# Designing a minibinder for ribosomal protein bS6

The target was bacterial small ribosomal subunit protein bS6: MQIGGSLRRYQAVLILDPDLEDKALEDFQAGFHKLLKKGKAVNVKELQADVRDMAHSIKKHPRTRFWRVAFDAEPDLIAKLKEEIRHDERLLRQMYLSVAPGQEEESSQEEKNG

The starting binder was: DLERRLRYFEQKLRELGKERGFPRAYLSARENDDGDIIFTLYFSRSEDPDSFPSWSLVMIEFDEDDEDAEEDFAFDLEVALEIALEAYRQ

This is the structural model for those sequences.
Amino acid sequence: MQIGGSLRRYQAVLILDPDLEDKALEDFQAGFHKLLKKGKAVNVKELQADVRDMAHSIKKHPRTRFWRVAFDAEPDLIAKLKEEIRHDERLLRQMYLSVAPGQEEESSQEEKNG
Amino acid sequence: DLERRLRYFEQKLRELGKERGFPRAYLSARENDDGDIIFTLYFSRSEDPDSFPSWSLVMIEFDEDDEDAEEDFAFDLEVALEIALEAYRQ
């Protein structure tokens, strides 16, 4: 049983230049992982790394490179991550997401069999 | 101002939520000391106002000098909603 109530589960959603060369992309990603490690984030997991067409609701970028990374961290790390990478030319947009605790989950597998 | 922006983006969130099966949604915003606007999304799969909403924290820089800023933010809301729905169903 672990006692430590300050960590929350976040996802960084980093929208990157779709035309990045492999080396530039890898360098950005390595830098971000280094920031996570420095900030003592744990349980780091890459969730998505692809280029997608954004056909109908996106006017500025018809294609984007998605990179999503989930991690456990103290909330104050989020502002530090944002500050550290906001001027990076490879980054188009950044977003940090957490579902707040206290949500009661309804079972969806208990549909009636009958 | 912030209130006008909040109303506009909340309308966009509601439209996106309806398309994805979330009949109730709303958006709140606060400004931090650095001038960043932090948005929290609230949405529910139920029309019942007594049901528990789920919510997400979204931290975005809103660049007032960008003529596409509203369009870019609408894109951010769509991405955030999709990811929140993914997390909600787990």

Every structure and outcome here was predicted by computation, and none was measured.

Step 1. The binder received arginine in place of Ile60 on its third strand, plus leucine for Asp72 and phenylalanine for Glu78 on its second helix. These swaps were predicted to destabilize the complex greatly, so the starting design remained the parent sequence. Ile60 and Asp72 had only grazed target Arg93, and Glu78 target His56. The variant could not be placed confidently, but adding positive charge and removing an acid near Arg93 may have been unfavorable.

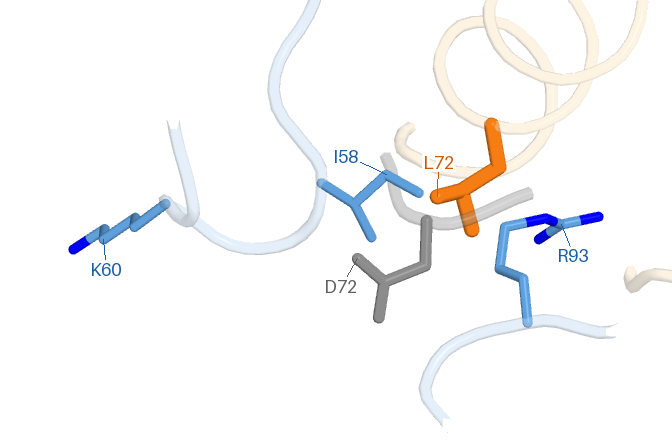
Leucine in place of Asp72 near target Ile58, Lys60 and Arg93, with the old side chain gray, the new one orange and target residues blue. Throughout, dashed lines are the polar contacts of just the one model drawn; the text goes by what most predictions agree on, which may be fewer bonds.

Step 2. Alanine replaced loop residue Phe52, and asparagine replaced Glu86 on the second helix. By the model's reckoning, this was a weaker binder than the parent sequence. Phe52 had no lasting target contact, whereas Glu86 had formed a salt bridge with target Arg68, which neutral asparagine cannot do. That loss was a plausible cause, though the variant's position on the target was uncertain.

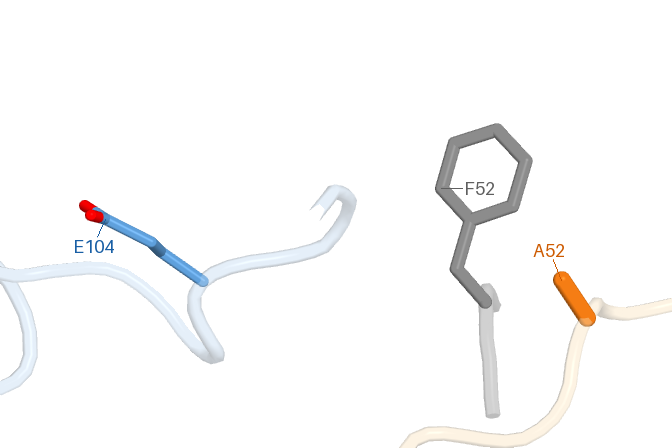
Alanine in place of Phe52, shown with target Glu104.

Step 3. Histidine replaced loop residue Asp34, phenylalanine replaced Ile60, and leucine replaced Asp76 on the second helix. The bottom line was improved predicted binding, and all three swaps were kept. The binder shifted, His34 gained contact with target Ala79, and Phe60 lay against target Arg93. Leu76 gave up aspartate's salt bridge to that arginine and nestled against target Ile15 and Met95. A nonpolar side chain probably suited this oily patch, although no swap could be credited alone.

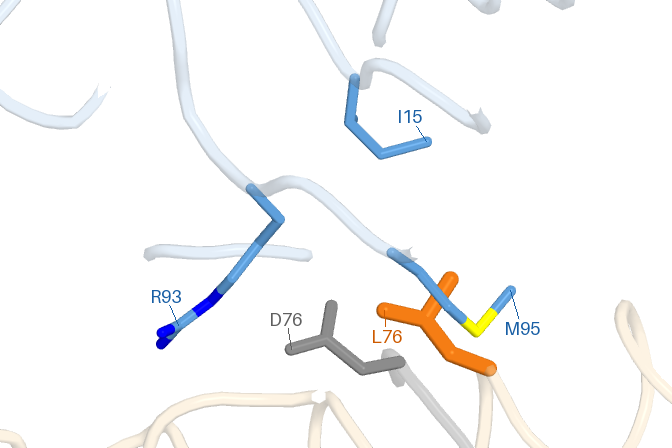
Leucine in place of Asp76, with target Ile15, Arg93 and Met95.

Step 4. The variant with glutamate in place of loop residue Arg45 and threonine in place of helical Ala84 was a keeper, expected to bind better. Position 45 had no stable target contact either way, and position 84 still only brushed target Val99. Elsewhere, binder Phe75, Leu76 and Ala87 gained packing with target Ala55, Ile58 and Val99, respectively. The swapped residues' own contacts did not explain the gain.

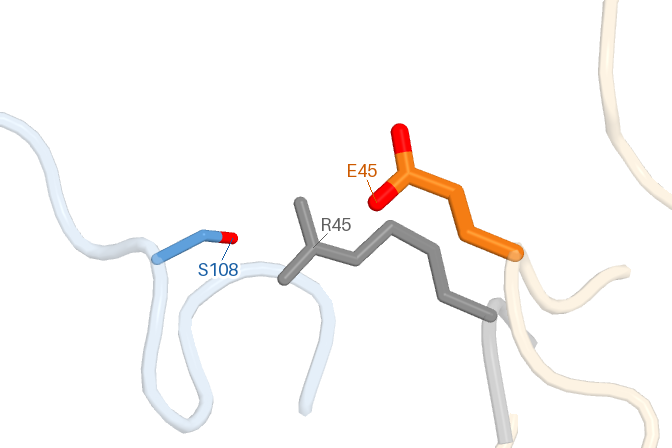
Glutamate in place of Arg45, shown with target Ser108.

Step 5. Glutamine in place of Leu57 on the third strand, with serine in place of loop residue Asp66, was predicted to destabilize the complex, and the parent sequence stayed. Gln57 retained the backbone hydrogen bond to target Ser98 and added a hydrogen bond to target Arg8. Ser66, however, lost aspartate's salt bridge with target Arg93, and binder Asp63 and Asp68 lost theirs to target Arg86 and Lys60. Weaker charge pairing seemed the likely cost.

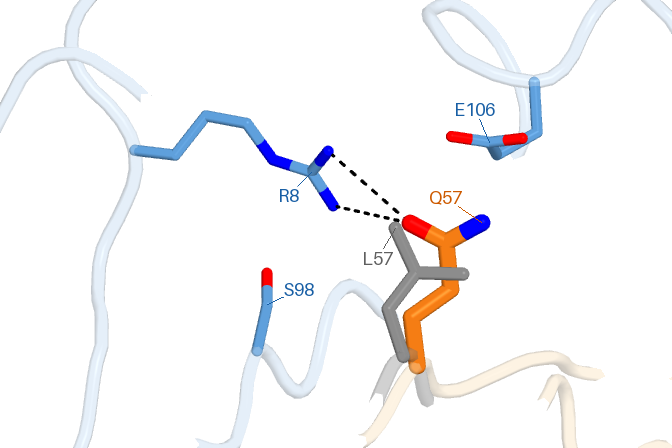
Glutamine in place of Leu57, with target Arg8, Ser98 and Glu106.

Step 6. Tyrosine replaced Asp66, and tryptophan replaced Phe75 on the second helix. The model judged this a far weaker binder than the parent sequence. Tyr66 traded the salt bridge for packing against target Lys59 and Arg93. Trp75 still met target Met54 and His56 and also reached Ile15, Ile58 and Phe66. The binder shifted, and its Leu57 lost the backbone bond to target Ser98, suggesting that the bulkier rings disturbed the strand pairing.

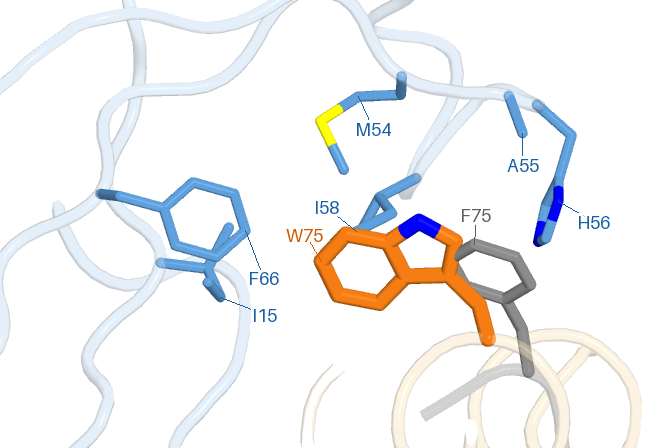
Tryptophan in place of Phe75, with target Ile15, Met54, His56, Ile58 and Phe66.

Step 7. Glutamine again replaced Leu57, now with leucine in place of Glu71 on the second helix. Predicted binding improved, and this became the parent sequence. Gln57 preserved the backbone bond to target Ser98, Leu71 lost glutamate's faint contact with target His56, and binder Tyr88 gained packing on target Val99. These small changes offered no clear explanation, but the result pointed to Ser66 as the liability in step 5.

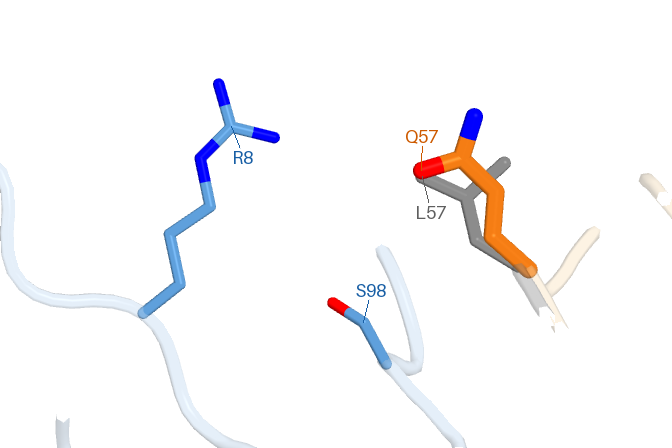
Glutamine in place of Leu57, with target Arg8 and Ser98.

Step 8. The variant with glutamine in place of Trp55 on the third strand and aspartate in place of loop residue Glu61 brought no real predicted gain or loss, and was set aside. Gln55 exchanged tryptophan's packing on target Ala100 for a backbone hydrogen bond to it. Asp61 retained glutamate's salt bridge with target Arg86 and hydrogen bond to target Gln94, so the shorter acid apparently did the same job.

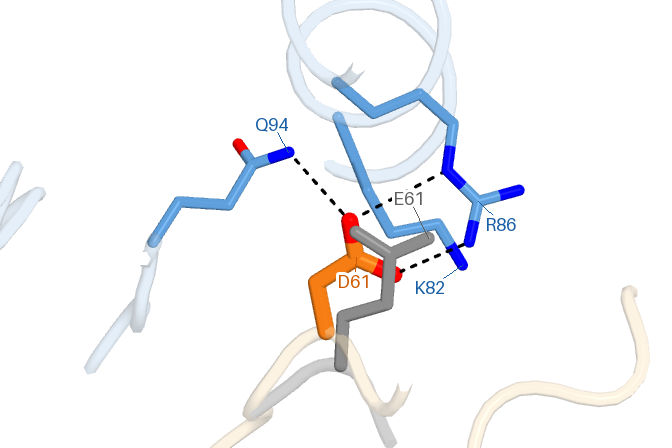
Aspartate in place of Glu61, with target Lys82, Arg86 and Gln94.

Step 9. Aspartate in place of Ser56 and phenylalanine in place of Met59, both on the third strand, were predicted to destabilize the complex greatly. Serine had rested against target Val99, which Asp56 scarcely reached. Phe59 kept methionine's contact with target Ile78 and backbone bond to Tyr96, and added packing on target Tyr10 and Tyr96. Binder Phe73, Phe75 and Tyr88 all lost contacts, so the charge or the ring may have unseated the helix.

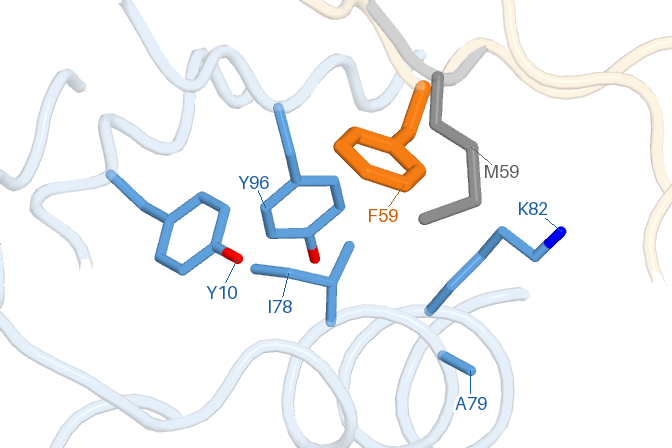
Phenylalanine in place of Met59, with target Tyr10, Ile78 and Tyr96.

Step 10. Asparagine replaced Phe52, and isoleucine replaced Ser56. By the model's reckoning, this bound far more weakly than the parent sequence. Position 52 remained without a firm target contact, while Ile56 touched target Ser98 as well as Val99. The same helix contacts vanished as in step 9, hinting that position 56 had little room for anything larger than serine. Phe52 might also have supported the binder's own fold.

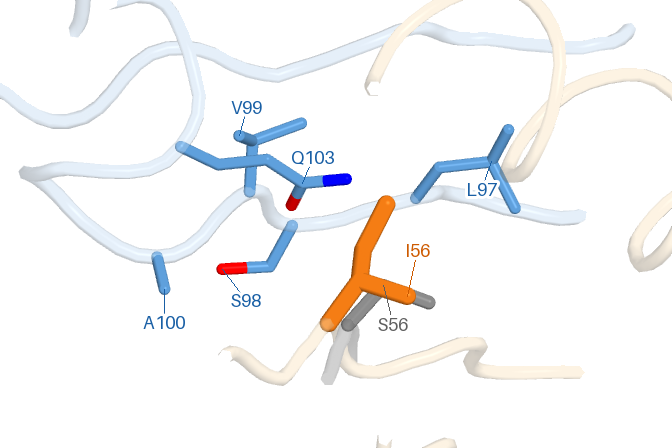
Isoleucine in place of Ser56, with target Leu97, Ser98 and Val99.

Step 11. Serine replaced Glu61, while leucine replaced Ala87 and phenylalanine replaced Tyr88 at the end of the second helix. The net result was poorer predicted binding. Both helix positions still met target Val99, and Phe88 also reached target Gln103. Ser61 lost glutamate's bonds to target Arg86 and Gln94 and hardly touched Lys82. Serine was perhaps too short, though the helix swaps could have contributed.

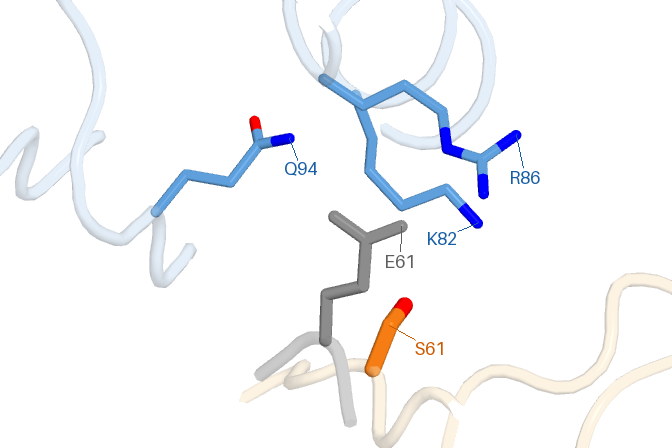
Serine in place of Glu61, with target Lys82, Arg86 and Gln94.

Step 12. The variant with glutamine in place of Glu61 and tyrosine in place of Phe75 was expected to bind about as well as the parent sequence, which was retained. Gln61 lost the salt bridge to target Arg86 but hydrogen-bonded to target Lys82, suggesting that a polar contact could substitute for the charge. Tyr75 stayed against target Met54 and His56 while leaving Ala55 and Ile58.

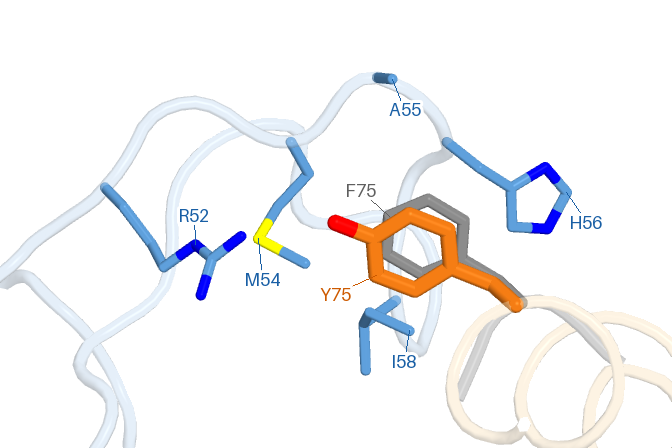
Tyrosine in place of Phe75, with target Met54, Ala55, His56 and Ile58.

Step 13. Glutamine replaced Trp55 and alanine replaced Val58 on the third strand, and glutamate replaced Val79 on the second helix. Together they were predicted to destabilize the complex greatly. Gln55 again bonded to the backbone of target Ala100, and Glu79 kept valine's packing on target Phe66 while adding a salt bridge to target Arg52. Ala58 still touched target Met95 but no longer Leu97, and neighboring binder residues lost packing too. The smaller side chain may have left a nonpolar gap.

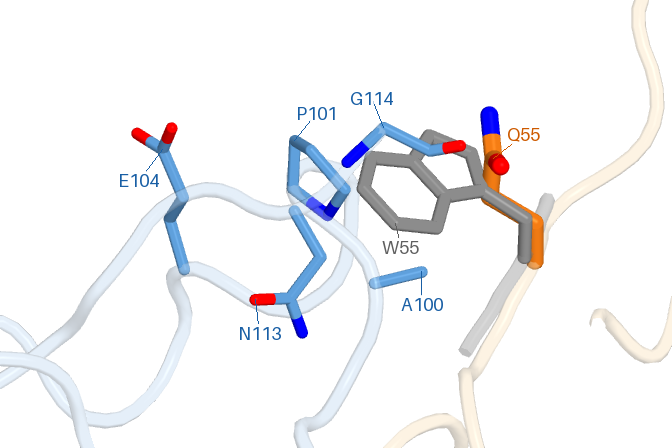
Glutamine in place of Trp55, with target Ala100, Pro101 and Glu104.

Step 14. With glutamine in place of Asp72 and methionine in place of Leu76, the model rated the variant a much weaker binder than the parent sequence. Asp72 had by now made a salt bridge to target Arg93, packed against Ile58 and hydrogen-bonded to the Lys59 backbone. Gln72 managed only a hydrogen bond to Arg93. Met76 retained target Ile15 and Met95 but lost Phe66. Either loss could have mattered, although step 1 had also fared badly without Asp72.

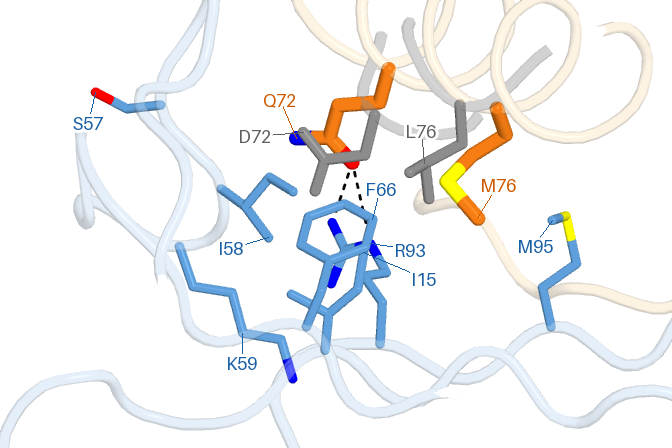
Glutamine in place of Asp72 and methionine in place of Leu76, with target Ile15, Ile58, Lys59, Phe66, Arg93 and Met95.

Step 15. Glutamate replaced both Trp55 and Val79, and alanine replaced Glu86. The upshot was poorer predicted binding. Glu55 kept contact with target Ala100 and added a backbone bond to it, and Glu79 again paired with target Arg52. Ala86 lost the salt bridge to target Arg68, which, alongside step 2, suggested that this charge pair mattered.

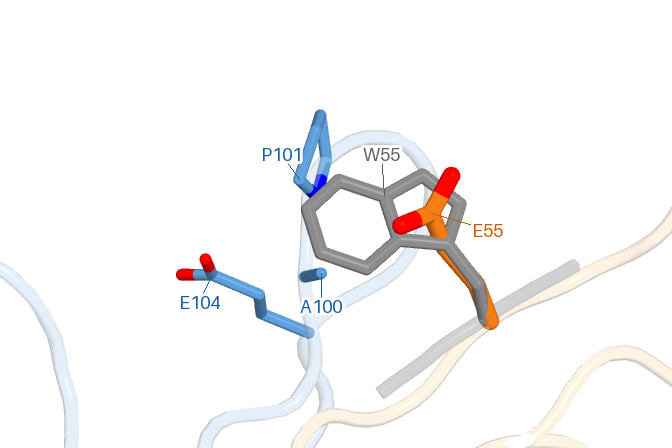
Glutamate in place of Trp55, with target Ala100, Pro101 and Glu104.

Step 16. The variant with lysine in place of Ser54 on the third strand, glutamine in place of Trp55 and glutamate in place of Val79 was a keeper, predicted to bind better. Lys54, like serine, made no lasting target contact. Gln55 bonded to the backbone of target Ala100 and leaned on Pro101, while Glu79 paired with target Arg52 and still touched Phe66. Since step 13 shared those last two swaps, Ala58 was probably the problem there.

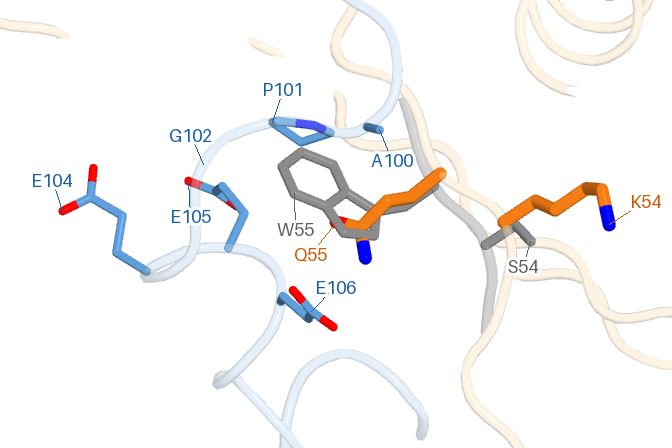
Glutamine in place of Trp55 and lysine in place of Ser54, with target Ala100, Pro101, Glu104, Glu105 and Glu106.

The best design carried the swaps from steps 3, 4, 7 and 16, and was predicted to bind far better than the start, with a confidently modelled interface: DLERRLRYFEQKLRELGKERGFPRAYLSARENDHGDIIFTLYFSESEDPDSFPKQSQVMFEFDEDDEDAELDFAFLLEEALEITLEAYRQ

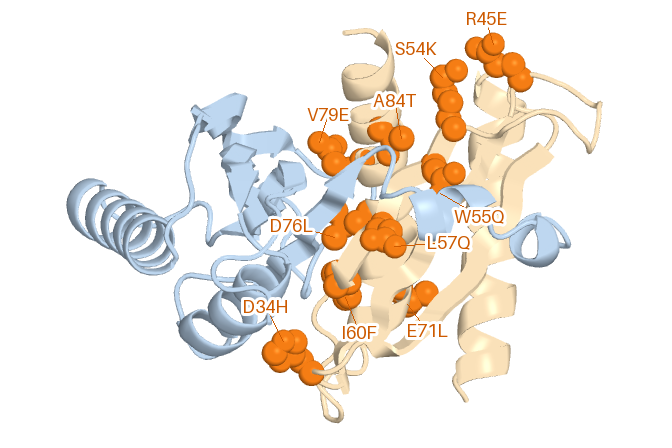
The final complex, with the target pale blue, the binder pale orange and side chains that differ from the start as orange spheres.

The predictions favored a binder strand whose residues 55, 57, 59 and 61 made backbone hydrogen bonds with target Ala100, Ser98, Tyr96 and Gln94. Glutamine suited 55 and 57, with small serine at 56 and methionine at 59. Nonpolar binder Val58, Phe60, Leu76 and Ile83 covered the patch around target Ile15, Met95 and Leu97, while phenylalanine or tyrosine at 75 met target Met54 and His56.

Around this core, the predictions favored acids facing the target's basic residues: binder Asp66 and Asp72 at Arg93, Glu79 at Arg52 and Glu86 at Arg68. Position 61 accepted glutamate, aspartate or glutamine. The changes to avoid appeared to be removing the acids at 66, 72 or 86, shrinking Val58, enlarging Ser56, replacing Phe52, and introducing arginine at 60, phenylalanine at 59 or tryptophan at 75. Because swaps always came in groups, each of these preferences remained an inference.